Scientist: The surface this binder covers is an exposed strand rich in lysines and leucines, with a largely hydrophobic patch on the helices beside it. It belongs to a DarT domain-containing protein from Campylobacter hyointestinalis.

The target sequence is: MGGGKSRKIFISLLKKNNIKEIYHISPLKNLASINNCGALLCKSMLQSKNIDVEFATNDLSWNLDNNKGLDDFIHFSFNLPKNNPNLNAFLYRNPNTTFAMFAMNVNVLTNFDNVYFTNINSTSNNAKIFNDFDNFNNLDFDIFRKNYSYPFPQDLKPYLQAEILIPNKINIKNLKLKKLLRYNKD

The starting design, a 69-residue minibinder, is: SGSIEEADTDLSLAEFFEFAKTNPPDGTWEGLLDLIEGFFRHKIRENPSPELYDRFEQFLRRRRWARSQ

Here is the predicted structure of the unmutated complex.
């Protein structure tokens, strides 16, 4: 995310579209480790507490093929997990797991350097990972607040999986336990 | 077929973990659920509201369904 002024226009655009919070899910049992750390950690920090995790460059590392770079970020959704095809499927595949849905107010985004966004699921080879306003403004914000049920509209399915990438860790003061989620097969 | 079940909680994570320091869980799943229930009761005692009662009822309903499986 750019400087302070450009971050404010990102947040203003989100609020204009009634996007005041962004979401992250984790198995509820992980609350113990989150408490012990005082923070929600990215995957790379969880794997190695002794390694100082820095990107070689803030912007260009994504252009060079670095699946490792995705592990240095905590992945949020713009939409509720039930309306996100990837997260919906993840819940479906884990029917015996209760998930915590954490929410973070979009105003908090100004507190992070190196926030990125994706137009579709970040693990897709076709994902565009970006931090400039022009690409941000091209996201289809209107689809994130609509309710969907399986099967998802095929033309919207990739774009419902857009992400916010928050670097490294998020202090628990910035998070709410917003919902508990579970897929019930009857 | 099935569906995604939701329970609204809307609990500050920082406040929850401060509560957990004086009421440490035993590391079990049931202990974690007891802690969340205890935190709801604590919040209701301090500042009751229809919203808190509703969220508490949603949580309790979820606990009962989980136990039946």
């Amino acid at each position: 995310m750019g400087g302070g002024k450009s971050r404010k226009i990102f947040i203003s655009l989100l609020k204009k579209n009634n996007i005041k919070e962004i979401y992250h899910i984790s198995p509820l049992k992980n609350l113990a480790s989150i408490n012990n750390c005082g923070a929600l950690l990215c995957k790379s920090m969880l794997q190695s507490k002794n390694i100082d995790v820095e990107f070689a460059t803030n912007d260009l590392s994504w252009n060079l093929d670095n699946n490792k770079g995705l592990d240095d970020f905590i992945h949020f959704s713009f939409n509720l997990p039930k309306n996100n095809p990837n997260l919906n499927a993840f819940l479906y595949r884990n029917p015996n797991t209760t998930f915590a849905m954490f929410a973070m107010n979009v105003n908090v985004l100004t507190n992070f350097d190196n926030v990125y966004f994706t137009n579709i699921n970040s693990t897709s080879n076709n994902a565009k990972i970006f931090n400039d306003f022009d690409n941000f403004n091209n996201l289809d914000f209107d689809i994130f607040r609509k309710n969907y049920s399986y099967p998802f509209p095929q033309d919207l399915k990739p774009y419902l999986q857009a992400e916010i990438l928050i670097p490294n860790k998020i202090n628990i003061k910035n998070l709410k336990l917003k919902k508990l989620l579970r897929y019930n097969k009857d | 077929s099935g569906s995604i079940e939701e329970a609204d909680t809307d609990l500050s994570l920082a406040e929850f973990f401060e509560f957990a320091k004086t009421n440490p869980p035993d590391g079990t799943w049931e202990g974690l659920l007891d802690l969340i229930e205890g935190f709801f009761r604590h919040k209701i005692r301090e500042n009751p509201s229809p919203e808190l009662y509703d969220r508490f009822e949603q949580f309790l309903r979820r606990r009962r369904w989980a136990r039946s499986q």

How do the two fit together?

Colleague: All structures and outcomes here are computed predictions, with no binding measurements behind them. The binder's opening stretch pairs backbone to backbone with the target strand from L177 to N184, while its E6, D8 and D10 form salt bridges with target lysines. The binder's helices cover target residues including L28, L31, F102 and I172.

Scientist: Take each variant against the best design so far, the incumbent. What does L32A do, in the binder's second helix?

Colleague: It is predicted to leave binding about the same. The leucine rests against target L28, K29 and L31, whereas alanine only grazes L28 and L180. That packing seems dispensable, and the starting design stays the incumbent.

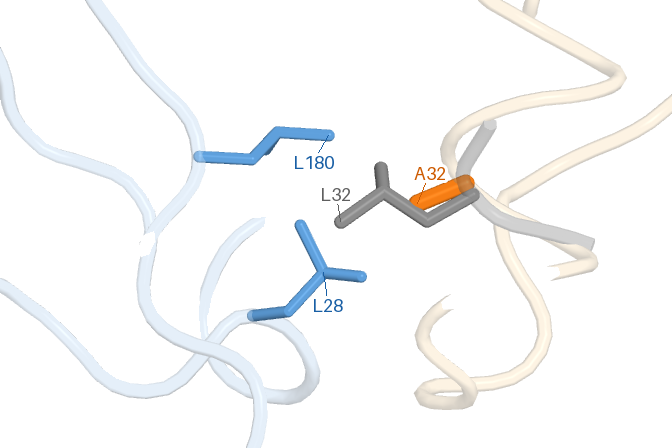
L32A near target L28 and L180, with the old binder laid onto the new pose, the old side chain gray, the new one orange and target residues blue. These views use one predicted model apiece and draw its polar contacts as dashes; a bond that most other predictions lack is treated as absent in the text.

Scientist: And L13P, in the first helix?

Colleague: The two designs are about level by the score. Proline keeps the leucine's contacts with target F102, I172 and L175 and adds K176. Having no amide hydrogen, it gives up the backbone hydrogen bond to L175, apparently at little net cost. The swap is not kept.

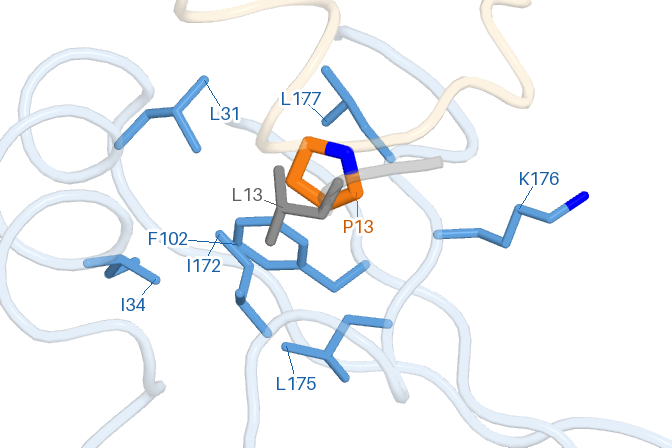
L13P among target F102, I172, L175 and K176.

Scientist: What about L13F?

Colleague: That swap is predicted to impair binding severely, so leucine stays. The ring still meets target F102 and I172 and reaches L31, I34 and N35, but loses both the packing and the hydrogen bond with L175. Since proline does without that bond, the likelier problem is the ring's bulk.

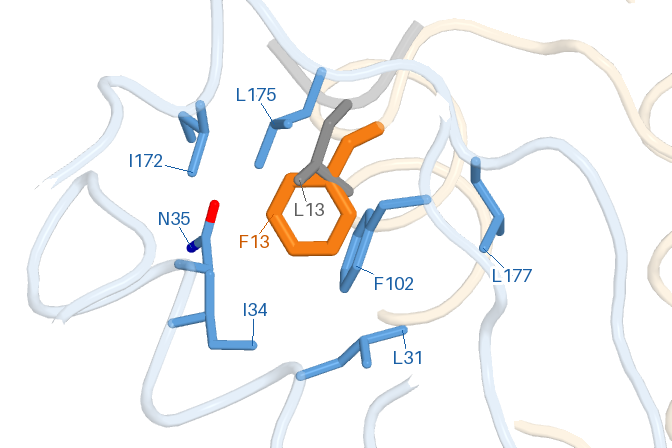
L13F among target L31, I34, N35, F102, I172 and L175.

Scientist: How does F17W fare, a turn along the same helix?

Colleague: It is far inferior by the score and is set aside. Phenylalanine lies against target N35 and I172. Tryptophan keeps N35 but trades I172 for L31 and A32, and binder W29 and I36 both lose target L28. The larger ring may shift how the helices sit on the patch.

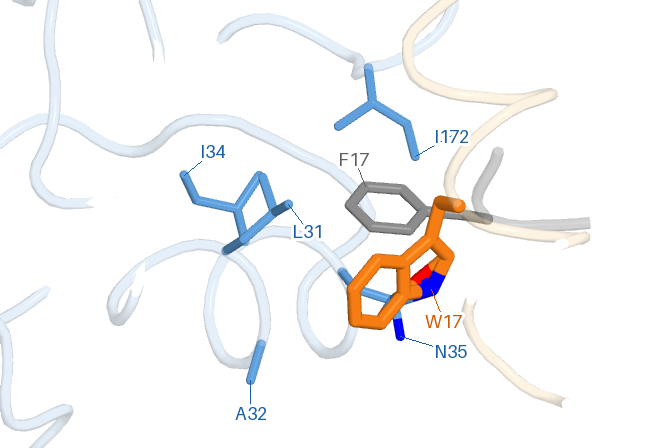
F17W beside target L31, A32, N35 and I172.

Scientist: And next door, F16L?

Colleague: This one is predicted to improve binding, and the variant becomes the incumbent. Phenylalanine presses against target L31, while leucine only brushes it, so the contacts do not explain the gain. A smaller side chain might let the helix settle more comfortably, but that is conjecture.

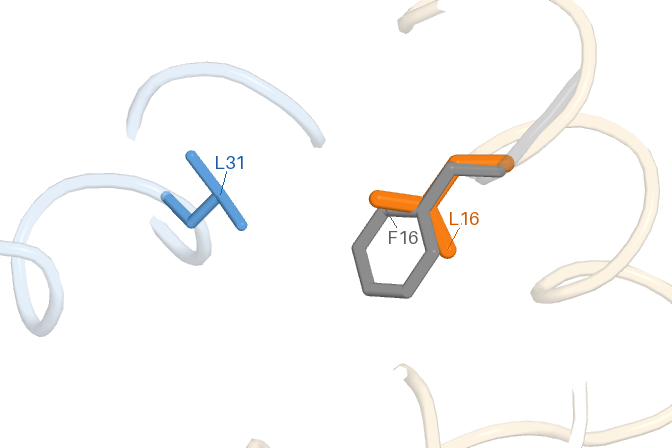
F16L beside target L31.

Scientist: What happens with R62L, in the third helix?

Colleague: It is predicted to strengthen binding, and it joins F16L in the incumbent. The arginine has no lasting target contact, and in the starting design it lies near target R182, another positive charge. Leucine sits against target L180, and binder A66 gains contact with R182. Putting a hydrophobic side chain beside L180 and removing a charge near a basic strand may both help, though this swap cannot separate the two.

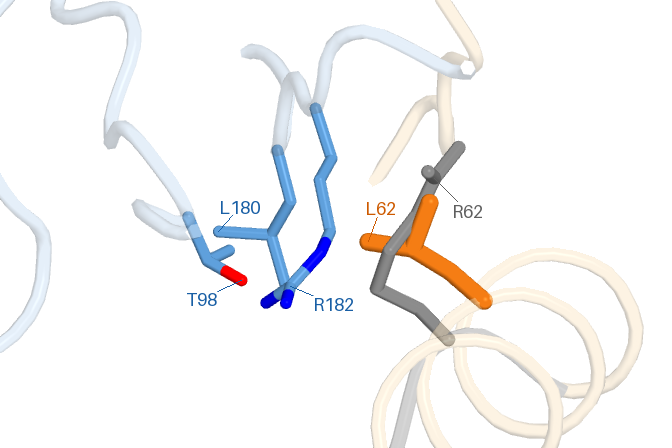
R62L near target T98, L180 and R182.

Scientist: What does L32A do on this background?

Colleague: Predicted binding hardly moves. Leucine touches target L28 and L31, and alanine retains only L28. Binder P25 picks up target A32, and binder W29 reaches target P27 and T97, which may compensate. The incumbent stands.

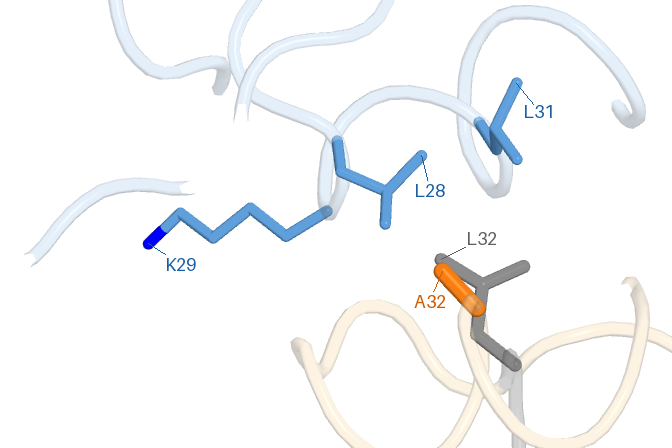
L32A near target L28, K29 and L31.

Scientist: And D10I, in the binder's second strand?

Colleague: By the score it is roughly a tie, so aspartate stays. The salt bridges to target K176 and K178 disappear, but isoleucine preserves the backbone hydrogen bonds to L177 and K178. This suggests that the position works more through its backbone than its charge.

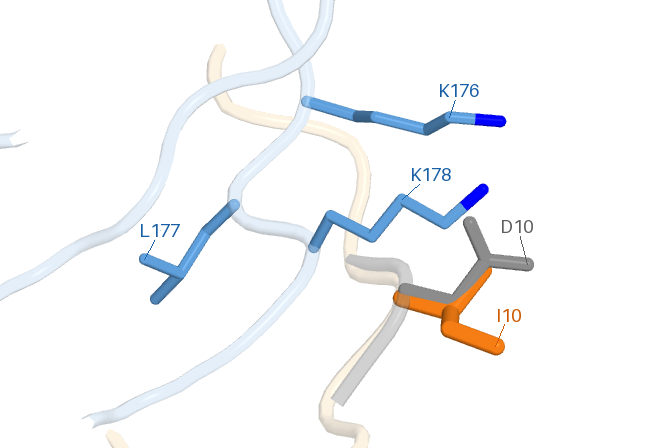
D10I alongside target K176, L177 and K178.

Scientist: What about S1T, at the tip of the chain?

Colleague: No real change in binding is predicted, and it is not carried forward. Serine and threonine alike only skim target Y183, K185 and D186, so an added methyl group probably has little to work with.

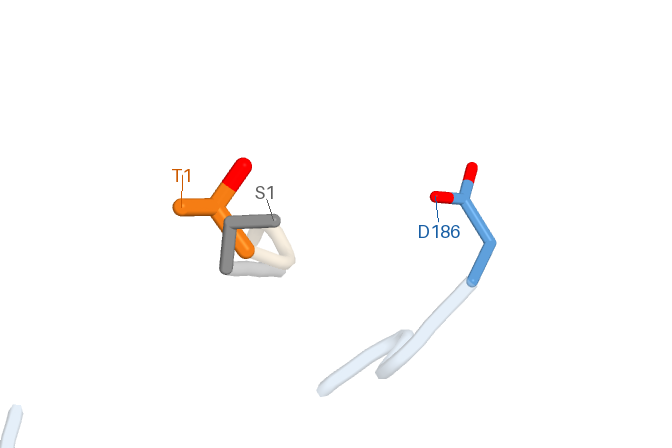
S1T near target D186.

Scientist: How does L32V compare?

Colleague: It is neither superior nor inferior by the score, and leucine remains. Valine keeps target L28 and L31 and adds K29. Together with the alanine variants, this suggests that the position tolerates smaller nonpolar side chains.

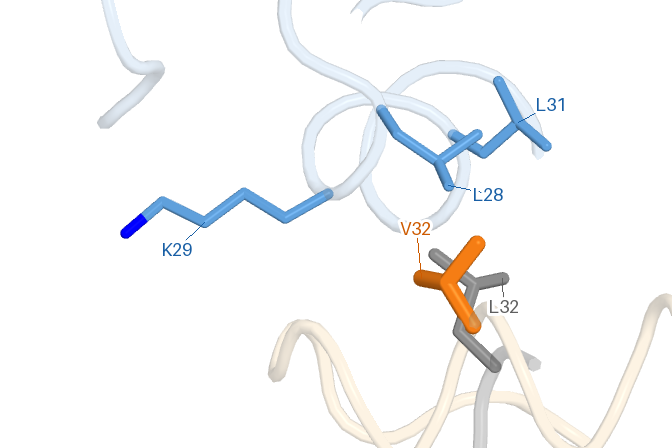
L32V against target L28, K29 and L31.

Scientist: And its neighbor, L33F?

Colleague: Binding is predicted to stay much as it is. Leucine scarcely reaches target L28, whereas phenylalanine lies against both L28 and T98. Binder I36 loses its own contact with L28, however, so one contact may simply replace another. The incumbent is unchanged.

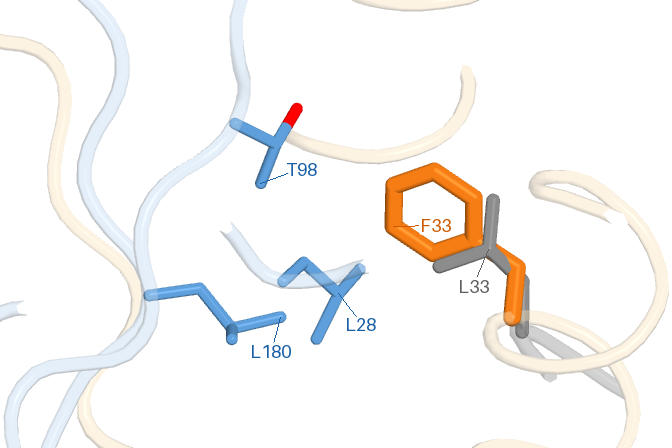
L33F near target L28, T98 and L180.

Scientist: What does F59L do, in the third helix?

Colleague: The variant comes out about even by the score and is not adopted. Phenylalanine covers target L180, which leucine hardly reaches. Small adjustments elsewhere, such as binder I36 moving from target L28 to L177, may absorb the loss.

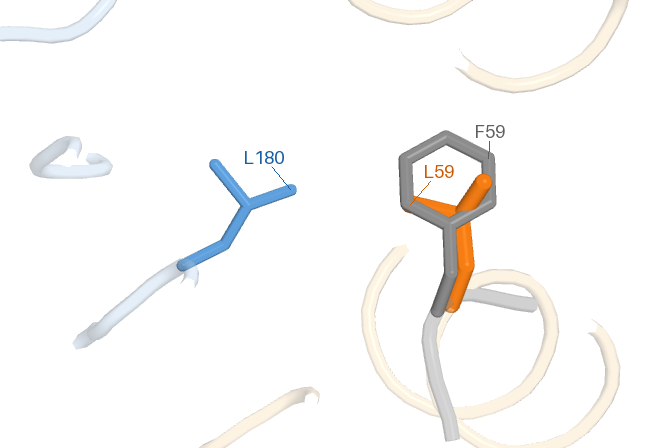
F59L beside target L180.

Scientist: What about L13F, now that F16L and R62L are in place?

Colleague: It is predicted to weaken binding, so leucine is retained. This time the ring keeps target F102, I172 and L175, along with the backbone hydrogen bond, and adds L31 and I34. Binder A66 loses target R182, but the contacts otherwise offer little explanation. Crowding would fit both phenylalanine variants, although the penalty is milder here.

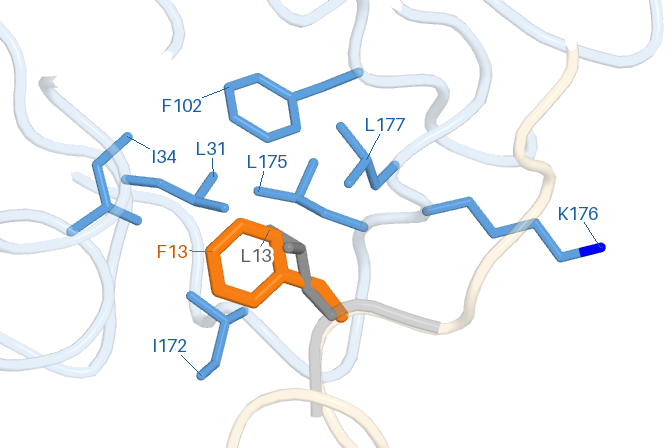
L13F among target L31, I34, F102, I172 and L175.

Scientist: And L13K?

Colleague: Lysine is predicted to impair binding greatly and is not kept. Where leucine nestles among target F102, I172 and L175, lysine finds no stable partner. Binder D10 and L11 also lose their backbone hydrogen bonds to target L177. A charge is costly to bury, so the side chain probably stays out of the hydrophobic pocket and loosens the adjoining strand pairing.

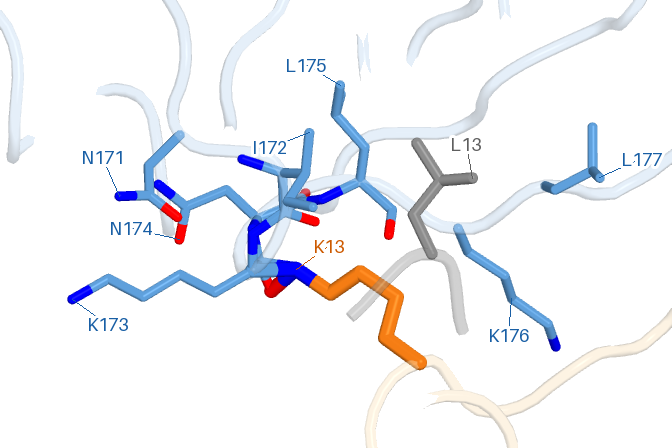
L13K near target I172, K173, L175, K176 and L177.

Scientist: How about A66W, near the end of the third helix?

Colleague: It is predicted to make little difference to binding, and alanine stays. Both side chains touch target R182, and tryptophan also reaches T98. There seems to be room for a large ring here, but no clear reward for it.

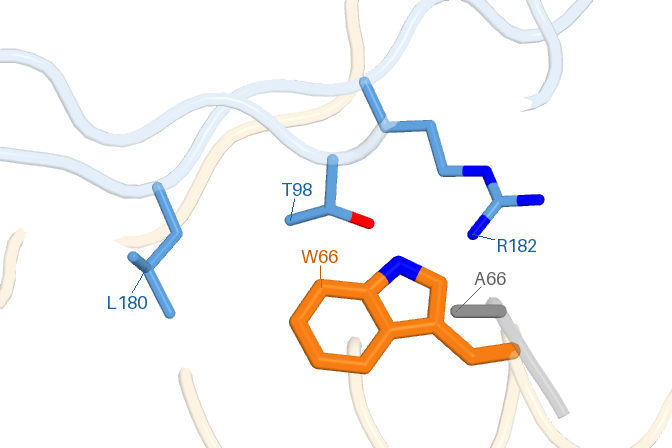
A66W near target T98, L180 and R182.

Scientist: Which design ranks highest overall?

Colleague: The one carrying F16L and R62L. It is far superior to the start by the score, and its interface is predicted with confidence.

Its sequence is: SGSIEEADTDLSLAELFEFAKTNPPDGTWEGLLDLIEGFFRHKIRENPSPELYDRFEQFLRLRRWARSQ

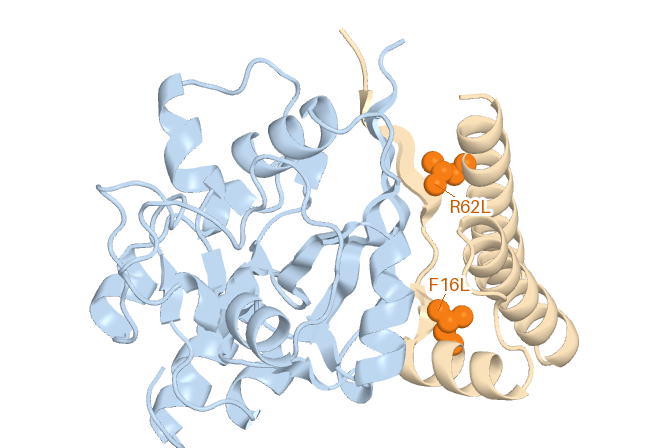
The whole final complex, with the target pale blue, the binder pale orange and the side chains changed by F16L and R62L as orange spheres.

Scientist: So what does this target want from a binder?

Colleague: The predictions favor a binder strand paired along target L177 to N184, backed by hydrophobic side chains of the right size. Binder S3, E5, A7, T9, D10 and L11 supply the backbone pairing. Acidic side chains complement the target's lysines, although the salt bridges of binder D10 appear dispensable.

In the binder's first helix, the predictions favor a compact nonpolar residue such as leucine at 13, facing target F102, I172 and L175. They prefer leucine to phenylalanine at 16, and phenylalanine to tryptophan at 17. In the third helix, they favor leucine over arginine at 62, next to target L180 and R182.

Binder positions 1, 32, 33, 59 and 66 tolerate the swaps tried without clear gain, so extra contacts alone are a poor guide. The things to avoid are lysine or phenylalanine at 13, a larger ring at 17, and probably a positive charge at 62.